# A nanobody against an IS200/IS605 family transposase

This site poses a problem of mixed chemistry. On the target, an IS200/IS605 family transposase from Bacteroidota, strands present hydrophobic side chains among histidines, while nearby loops and helices carry polar and charged groups. A binder has to cover the former without stranding the latter. All structures and outcomes here are model predictions, not experimental results.

Target sequence: MANPYKKVYLHIVFAVKHRQALLGKDWRDKVFAYIAGILNKRGHYSLAVNGYNDHVHIFFDYSCKELISDLVREIKKASNQYIVENIFTKNKFEWHNGYAVFSVGYRDKEIF

Starting nanobody: QVQLVESGGGLVQAGASLRLSCAASGSVSSDVLGSMGWYRQAPGKQRELVAAIFLQFPYTNYADSVKGRFTISRDRAKNMVYLQMNSLKPEDTAVYYCNFAVFYDDGKEESWGQGTQVTVSS

Co-folded model of the target and the binder:
């Protein structure tokens, strides 16, 4: 039976593939904001997107209207294209194959 | 292929400490996204994540129930992962399993140890 008040909070983690093309300090926040925009446009609710030079953390309220694997594929594709089109790095940028996903409680969304 | 052997379980009183160890053997590709960690399963309950550490970057993920009490660490030279368990409570009683996971965009592969029993008495 459907629960109209169900909240599904997820934490997704994935990494940059090449050490020569890490997320630069002067532009990584733009990439994180872009990823938040993708989530919101696809009907999810972004809570936080952050990370470091070699990986990304995505915390969001998952709408349950698409497969997580399809969502991650789109996030990686669109953000990679965004990085390349803006020439943020001179080296070939790629996300590493693979991602981890964790379920979290609402109170566990604190920023690390 | 990775094989995992846990050790360090036992029976202790509430408030005590234990240190679990997991020896990993076999070959592991350095260019795959992977993690090592600990899960636990109490009788009649589902297996749950306790702590995980990623191989490619220094991020650790902890279950809320163990934050501040448990610490996961890794010795790369020995291919060992440790779980330091402080301030143990009876609700920490479970079989603890070492886990190795490799993540792909279209799935994951996991290896599990045989498990080590941790029992915490009042």
């Amino acid at each position: 039976m459907a629960n109209p008040y169900k909240k599904v909070y997820l934490h997704i983690v994935f990494a940059v593939k090449h050490r020569q093309a890490l997320l630069g300090k002067d532009w990584r926040d733009k990439v994180f904001a872009y990823i938040a925009g993708i989530l919101n446009k696809r009907g999810h609710y972004s809570l936080a997107v952050n990370g470091y030079n070699d990986h990304v953390h995505i915390f969001f309220d998952y709408s349950c209207k698409e497969l997580i694997s399809d969502l991650v594929r789109e996030i990686k594709k669109a953000s990679n294209q965004y990085i390349v089109e803006n020439i943020f790095t001179k080296n070939k940028f790629e996300w590493h194959n693979g991602y981890a996903v964790f379920s979290v409680g609402y109170r566990d969304k604190e920023i690390f | 292929q990775v094989q995992l052997v846990e050790s360090g379980g036992g029976l202790v009183q509430a408030g005590a400490s234990l240190r679990l160890s997991c020896a990993a053997s076999g070959s592991v590709s350095s260019d795959v996204l992977g993690s090592m960690g600990w899960y636990r399963q109490a009788p009649g309950k589902q297996r749950e994540l306790v702590a995980a550490i990623f191989l490619q970057f220094p991020y650790t993920n902890y279950a809320d129930s163990v934050k501040g009490r448990f610490t996961i660490s890794r010795d790369r030279a020995k291919n060992m992962v440790y779980l330091q368990m402080n301030s143990l409570k009876p609700e920490d009683t479970a079989v603890y399993y070492c886990n190795f996971a490799v993540f792909y965009d279209d799935g994951k592969e996991e290896s599990w140890g045989q498990g080590t029993q941790v029992t915490v008495s009042s």

Numbering is sequential along each chain, with no antibody scheme. Initially, the binder's CDR2 lay across the target's strands, while CDR1 and CDR3 met the target stretch from H96 to A100. Each round modified the baseline, the best design up to that point.

## Round 1: S35M

Incorporating S35M in CDR1 boosted predicted affinity. The serine had made no steady contact, whereas methionine packed against target F102, probably because a longer, nonpolar side chain could reach the ring. Framework K67 also gained a salt bridge to target D108. This design became the baseline.

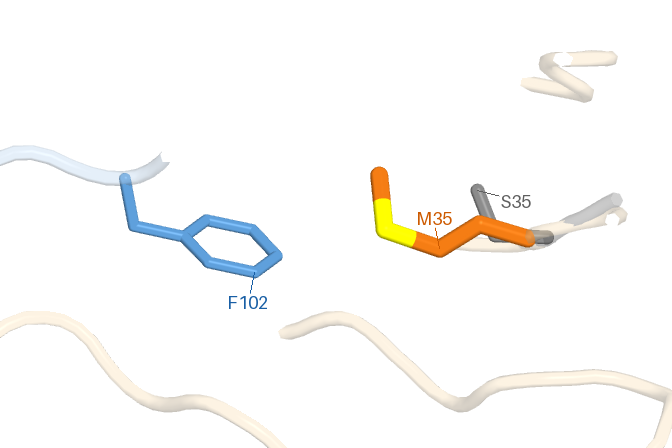
S35M beside target F102, with the old side chain gray, the new one orange and target residues blue. These views use one predicted model apiece and draw its polar contacts as dashes; the description keeps to bonds found in a majority of the models.

## Round 2: D105W

D105W in CDR3 left the nanobody a far weaker predicted binder. The aspartate had formed a salt bridge with target K76 and hydrogen-bonded to the target's G98 backbone, while its own backbone bonded to target N97. Tryptophan, bulky and uncharged, gave no reliable pose and was dropped.

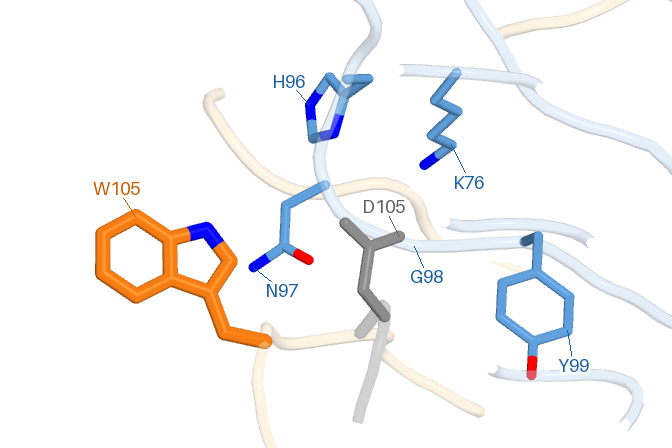
D105W laid onto the earlier pose, near target K76, N97 and G98.

## Round 3: F54Y and D105K

Together, F54Y in CDR2 and D105K made modelled binding much worse. Binder F54 had rested on target V13, A100 and F102. The replacements added a hydroxyl there and reversed the charge that had faced target K76. Either could have hurt, and no convincing placement emerged to separate them.

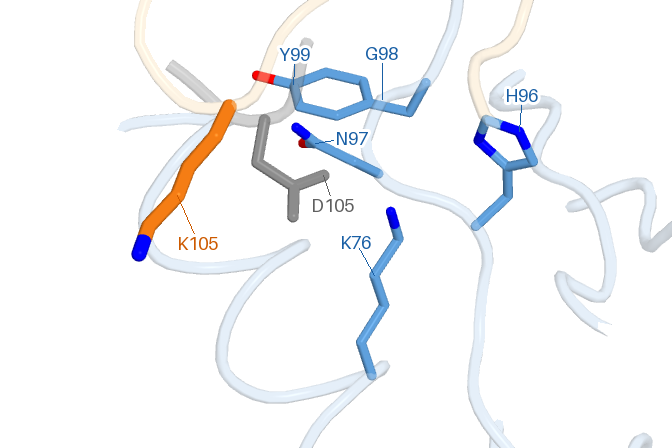
D105K laid onto the earlier pose, near target K76, N97 and G98.

## Round 4: D31E and L33W

Introducing D31E and L33W in CDR1 lowered predicted binding. Glutamate kept the backbone hydrogen bond to target H96 and reached target H18. Leucine had lain on target G98 and Y99; tryptophan spread over V13, F14, A15, H96 and Y99. But the pose shifted, taking binder L49 and N61 off target F102 and binder F54 off target V13. The local gains apparently did not repay those losses.

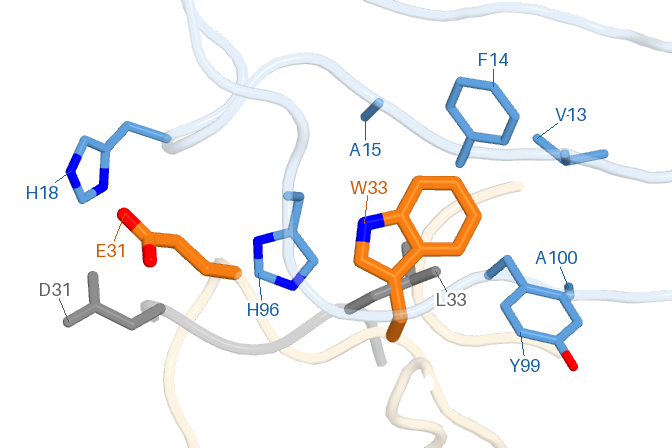
L33W and D31E among target V13, F14, A15, H18, H96 and Y99.

## Round 5: Y59H

Incorporating Y59H in CDR2 reduced predicted affinity. Tyrosine had packed against target H11 and H57, and histidine kept only H57. The smaller ring seemed unable to span both, so tyrosine stayed.

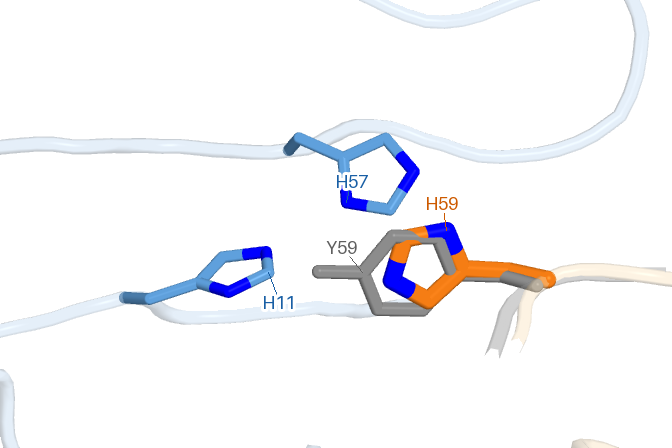
Y59H beside target H11 and H57.

## Round 6: D105L

D105L left a much weaker binder in the prediction. Leucine packed on target V72, R73 and Y99, but the aspartate's salt bridge and hydrogen bonds vanished, and binder F103 came off target G98. Since leucine is close to aspartate in size, this pointed to the loss of polar chemistry.

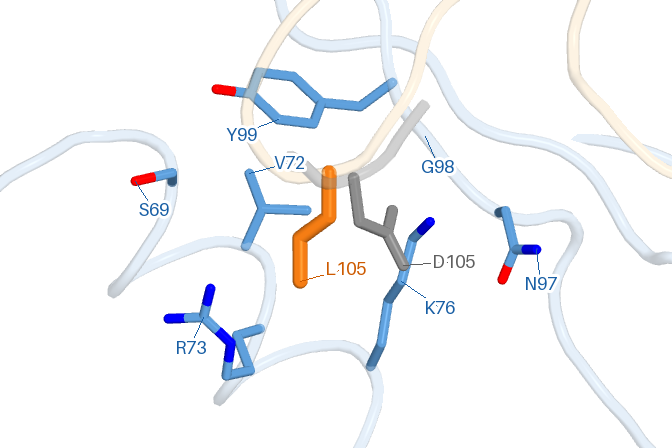
D105L among target V72, R73, K76, N97, G98 and Y99.

## Round 7: Y104E and D105Y

With Y104E and D105Y in CDR3, the nanobody was expected to bind far worse, and its pose became uncertain. Binder Y104 had only grazed target N97, G98 and Y99. Moving the acid one position along evidently did not substitute for D105, though both replacements may have contributed.

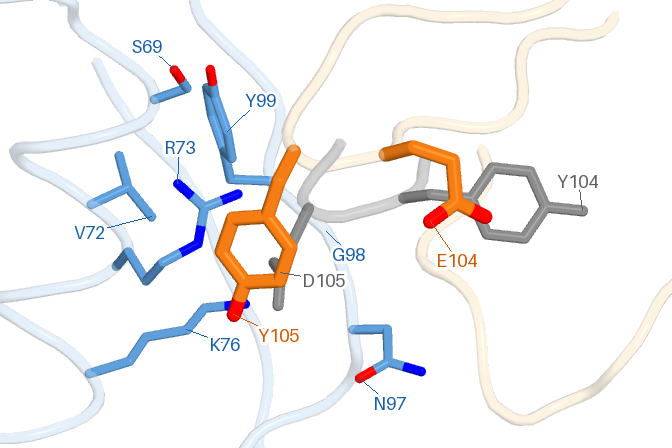
D105Y and Y104E near target K76, N97, G98 and Y99.

## Round 8: Y104G

Introducing Y104G alone sharply lowered predicted binding. Glycine still brushed target N97 and G98, and binder F103 lost target G98, changes too small to explain the drop. Perhaps the tyrosine helped hold CDR3 in shape, which flexible glycine would do poorly.

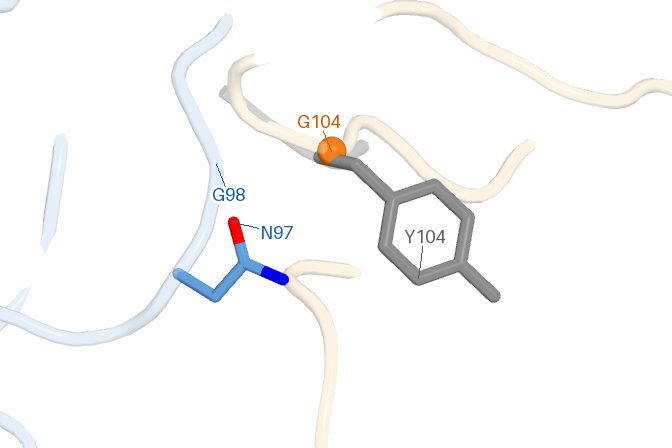
Y104G beside target N97 and G98.

## Round 9: D31H and D105E

Incorporating D31H and D105E reduced modelled affinity. Histidine lost the backbone hydrogen bond to target H96. Glutamate preserved the links to target K76 and G98 but traded N97 for V72 and R73. CDR1 gained some packing, while binder Y59 left target H11 and binder F103 left target G98 and A100. The longer acid may have displaced CDR3, but its effect was not isolated.

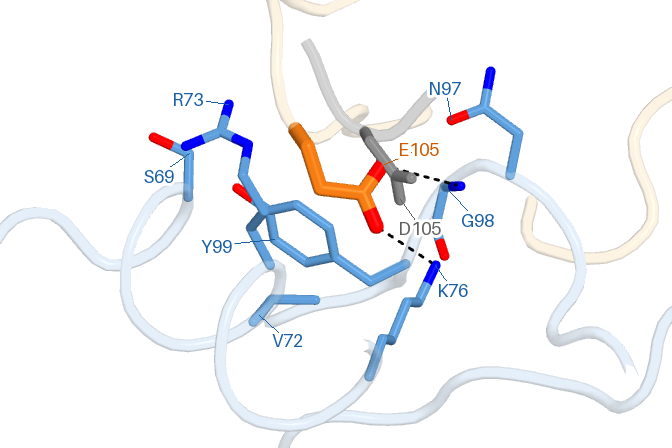
D105E among target V72, R73, K76, N97 and G98.

## Round 10: F57I and F103L

F57I in CDR2 and F103L in CDR3 left the nanobody a stronger predicted binder. Of the phenylalanine's target partners V13, A15 and H55, isoleucine kept only H55. Leucine kept target Y99 and A100 but released G98. Meanwhile, binder P58, Y59 and D105 gained packing on target H55, V13 and K76, respectively. Smaller side chains may have let their neighbors settle closer. Neither replacement could be credited alone, and both entered the baseline.

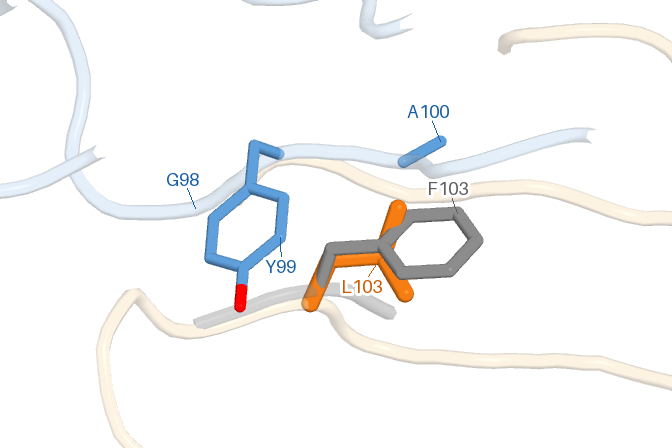
F103L beside target G98, Y99 and A100.

## Round 11: V32G

V32G in CDR1 made the nanobody bind better in the model. Valine had only skimmed target H96, and glycine made little contact itself. However, binder L33 gained a backbone-to-backbone hydrogen bond with target N97, while binder D31 lost its bond to target H96 and binder P58 eased off target H55. Glycine plausibly allowed a more favorable loop conformation, and it was carried forward.

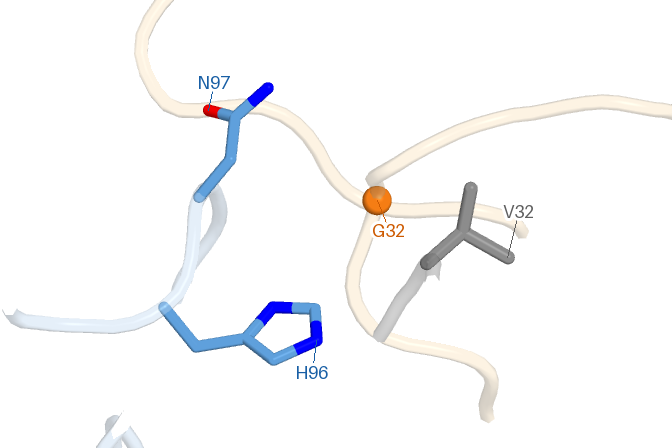
V32G beside target H96 and N97.

## Round 12: P58Y

Introducing P58Y in CDR2 left predicted binding about the same. Proline had lightly touched target D54 and H55, and tyrosine merely brushed H55. The larger ring apparently found little to engage, and the baseline stood.

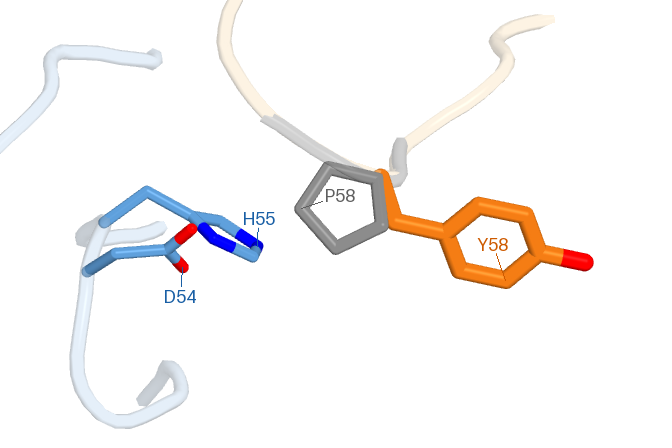
P58Y near target D54 and H55.

## Round 13: Q56L

Incorporating Q56L in CDR2 greatly reduced predicted affinity. The glutamine's backbone had hydrogen-bonded to target R19; leucine lost that bond and packed on target H55. Because leucine has the same backbone groups, the loss suggested that the loop had been repositioned.

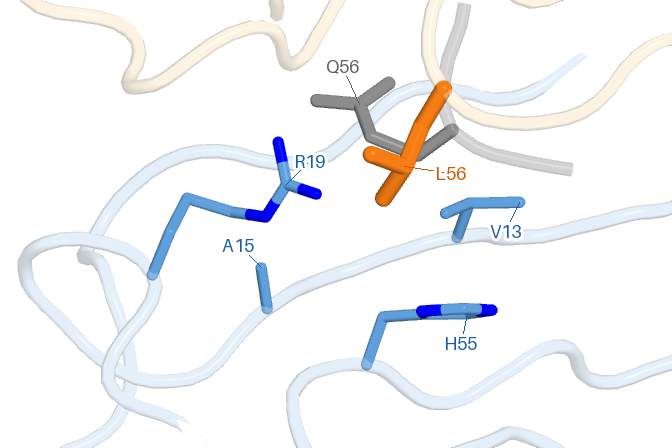
Q56L near target R19 and H55, with the old binder laid onto the new pose.

## Round 14: F54Y

F54Y on its own left a far weaker predicted binder. Tyrosine retained target A100 and F102 but lost V13. A hydroxyl is costly to bury without a hydrogen-bond partner, and this nonpolar patch probably offered none.

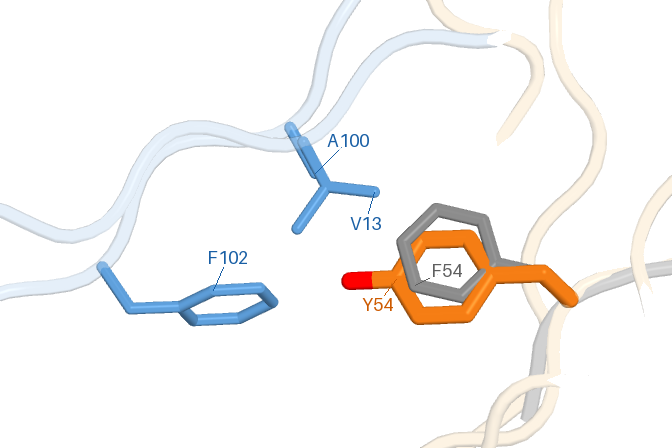
F54Y against target V13, A100 and F102.

## Round 15: P58V

With P58V, the nanobody was predicted to bind essentially no differently. Valine, like tyrosine, made only glancing contact with target H55, suggesting that this peripheral position did not depend on proline's rigidity. The baseline was unchanged.

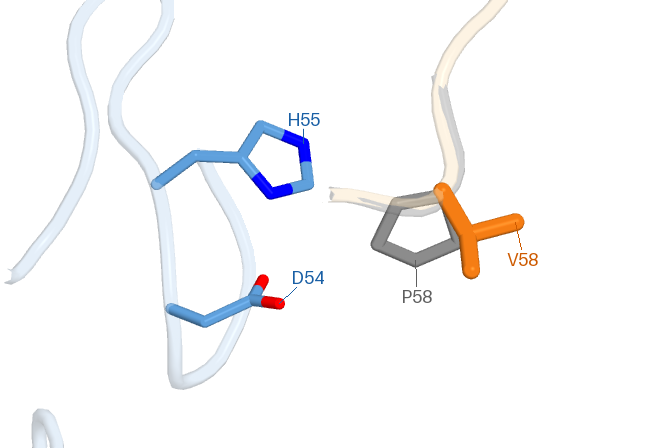
P58V near target D54 and H55.

## Round 16: D31L and D105L

Introducing D31L and D105L lowered predicted binding steeply, leaving no trustworthy pose. In this baseline both aspartates hydrogen-bonded to target N97, and D105 still held target K76 and G98. D105L had already been damaging alone, so the share due to D31L remained unknown.

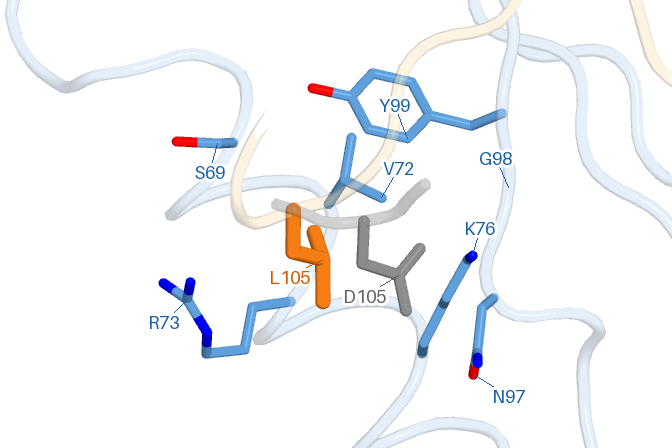
D105L near target K76, N97 and G98.

## Round 17: G32N and M35T

Incorporating G32N and M35T in CDR1 cut predicted affinity severely. Asparagine stayed marginal to the interface, and threonine scarcely reached target F102, where methionine had packed. Binder L33 lost its bond to target N97 and its packing on G98, and binder Y59 left target V13. Backbone bonds gained from binder D31 to target H96 and binder L103 to target Y99 evidently did not compensate. The pair seemed to undo the benefits of rounds 1 and 11, in unknown proportions.

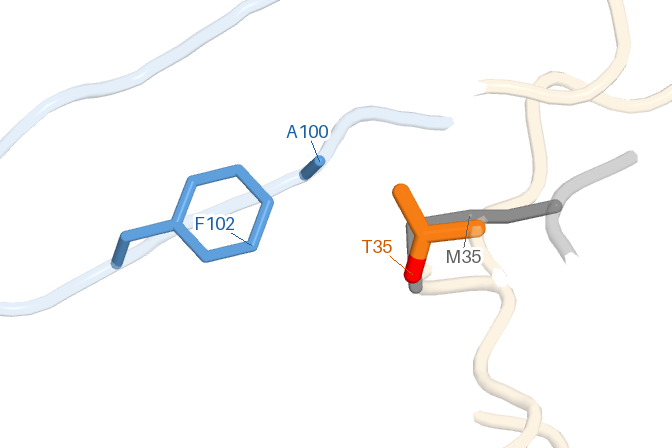
M35T near target A100 and F102.

## Round 18: L33E

L33E left the nanobody a much weaker binder by prediction. Leucine had packed on target G98 and Y99 and made the backbone bond to N97; glutamate kept only fleeting contacts. Binder D31 regained target H96, but binder K67 lost its salt bridge to target D108. A carboxylate was probably a poor substitute for nonpolar packing here.

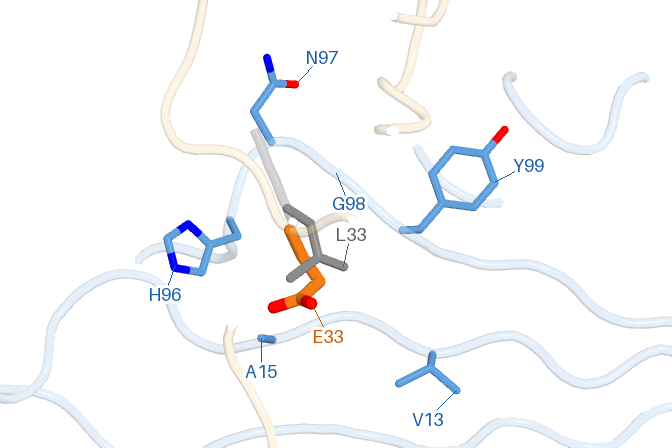
L33E near target A15, H96, N97, G98 and Y99.

## The resulting design

The best design came from round 11 and combined V32G, S35M, F57I and F103L. It was predicted to bind far better than the starting nanobody, with a confidently modelled interface.

Final sequence: QVQLVESGGGLVQAGASLRLSCAASGSVSSDGLGMMGWYRQAPGKQRELVAAIFLQIPYTNYADSVKGRFTISRDRAKNMVYLQMNSLKPEDTAVYYCNFAVLYDDGKEESWGQGTQVTVSS

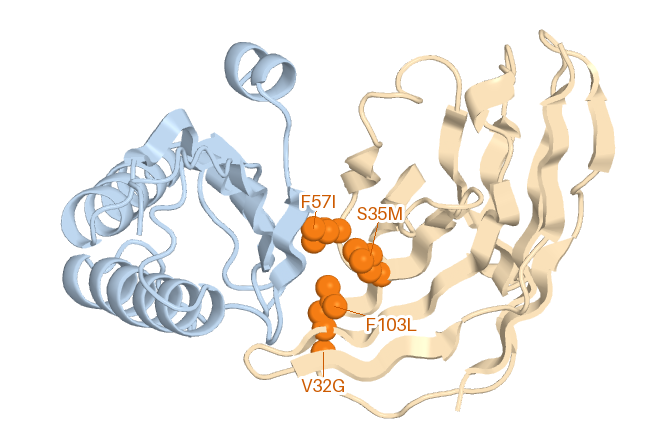
The whole final complex, target pale blue and binder pale orange, with side chains that differ from the start as orange spheres.

## What this target wants from a binder

The predictions favor nonpolar coverage of target V13, A100 and F102, supplied by phenylalanine at binder position 54 and methionine at 35. They also favor leucine at 33 against target G98 and Y99, and tyrosine at 59 across target H11 and H57. The smaller hydrophobic residues at 57 and 103 were favored as a pair.

At the polar edge, the predictions favor aspartate at binder position 105, linking target K76, N97 and G98; every variant lacking it fared worse. Glycine at 32, glutamine at 56 and tyrosine at 104 were also preferred, possibly for their effects on loop shape. Position 58 tolerated both replacements, while position 31 was never varied alone.

The changes to avoid, on these predictions, are removing the acid at 105, adding a hydroxyl at 54, putting an acid at 33, and introducing leucine at 56 or glycine at 104. New contacts deserve caution whenever they displace established ones.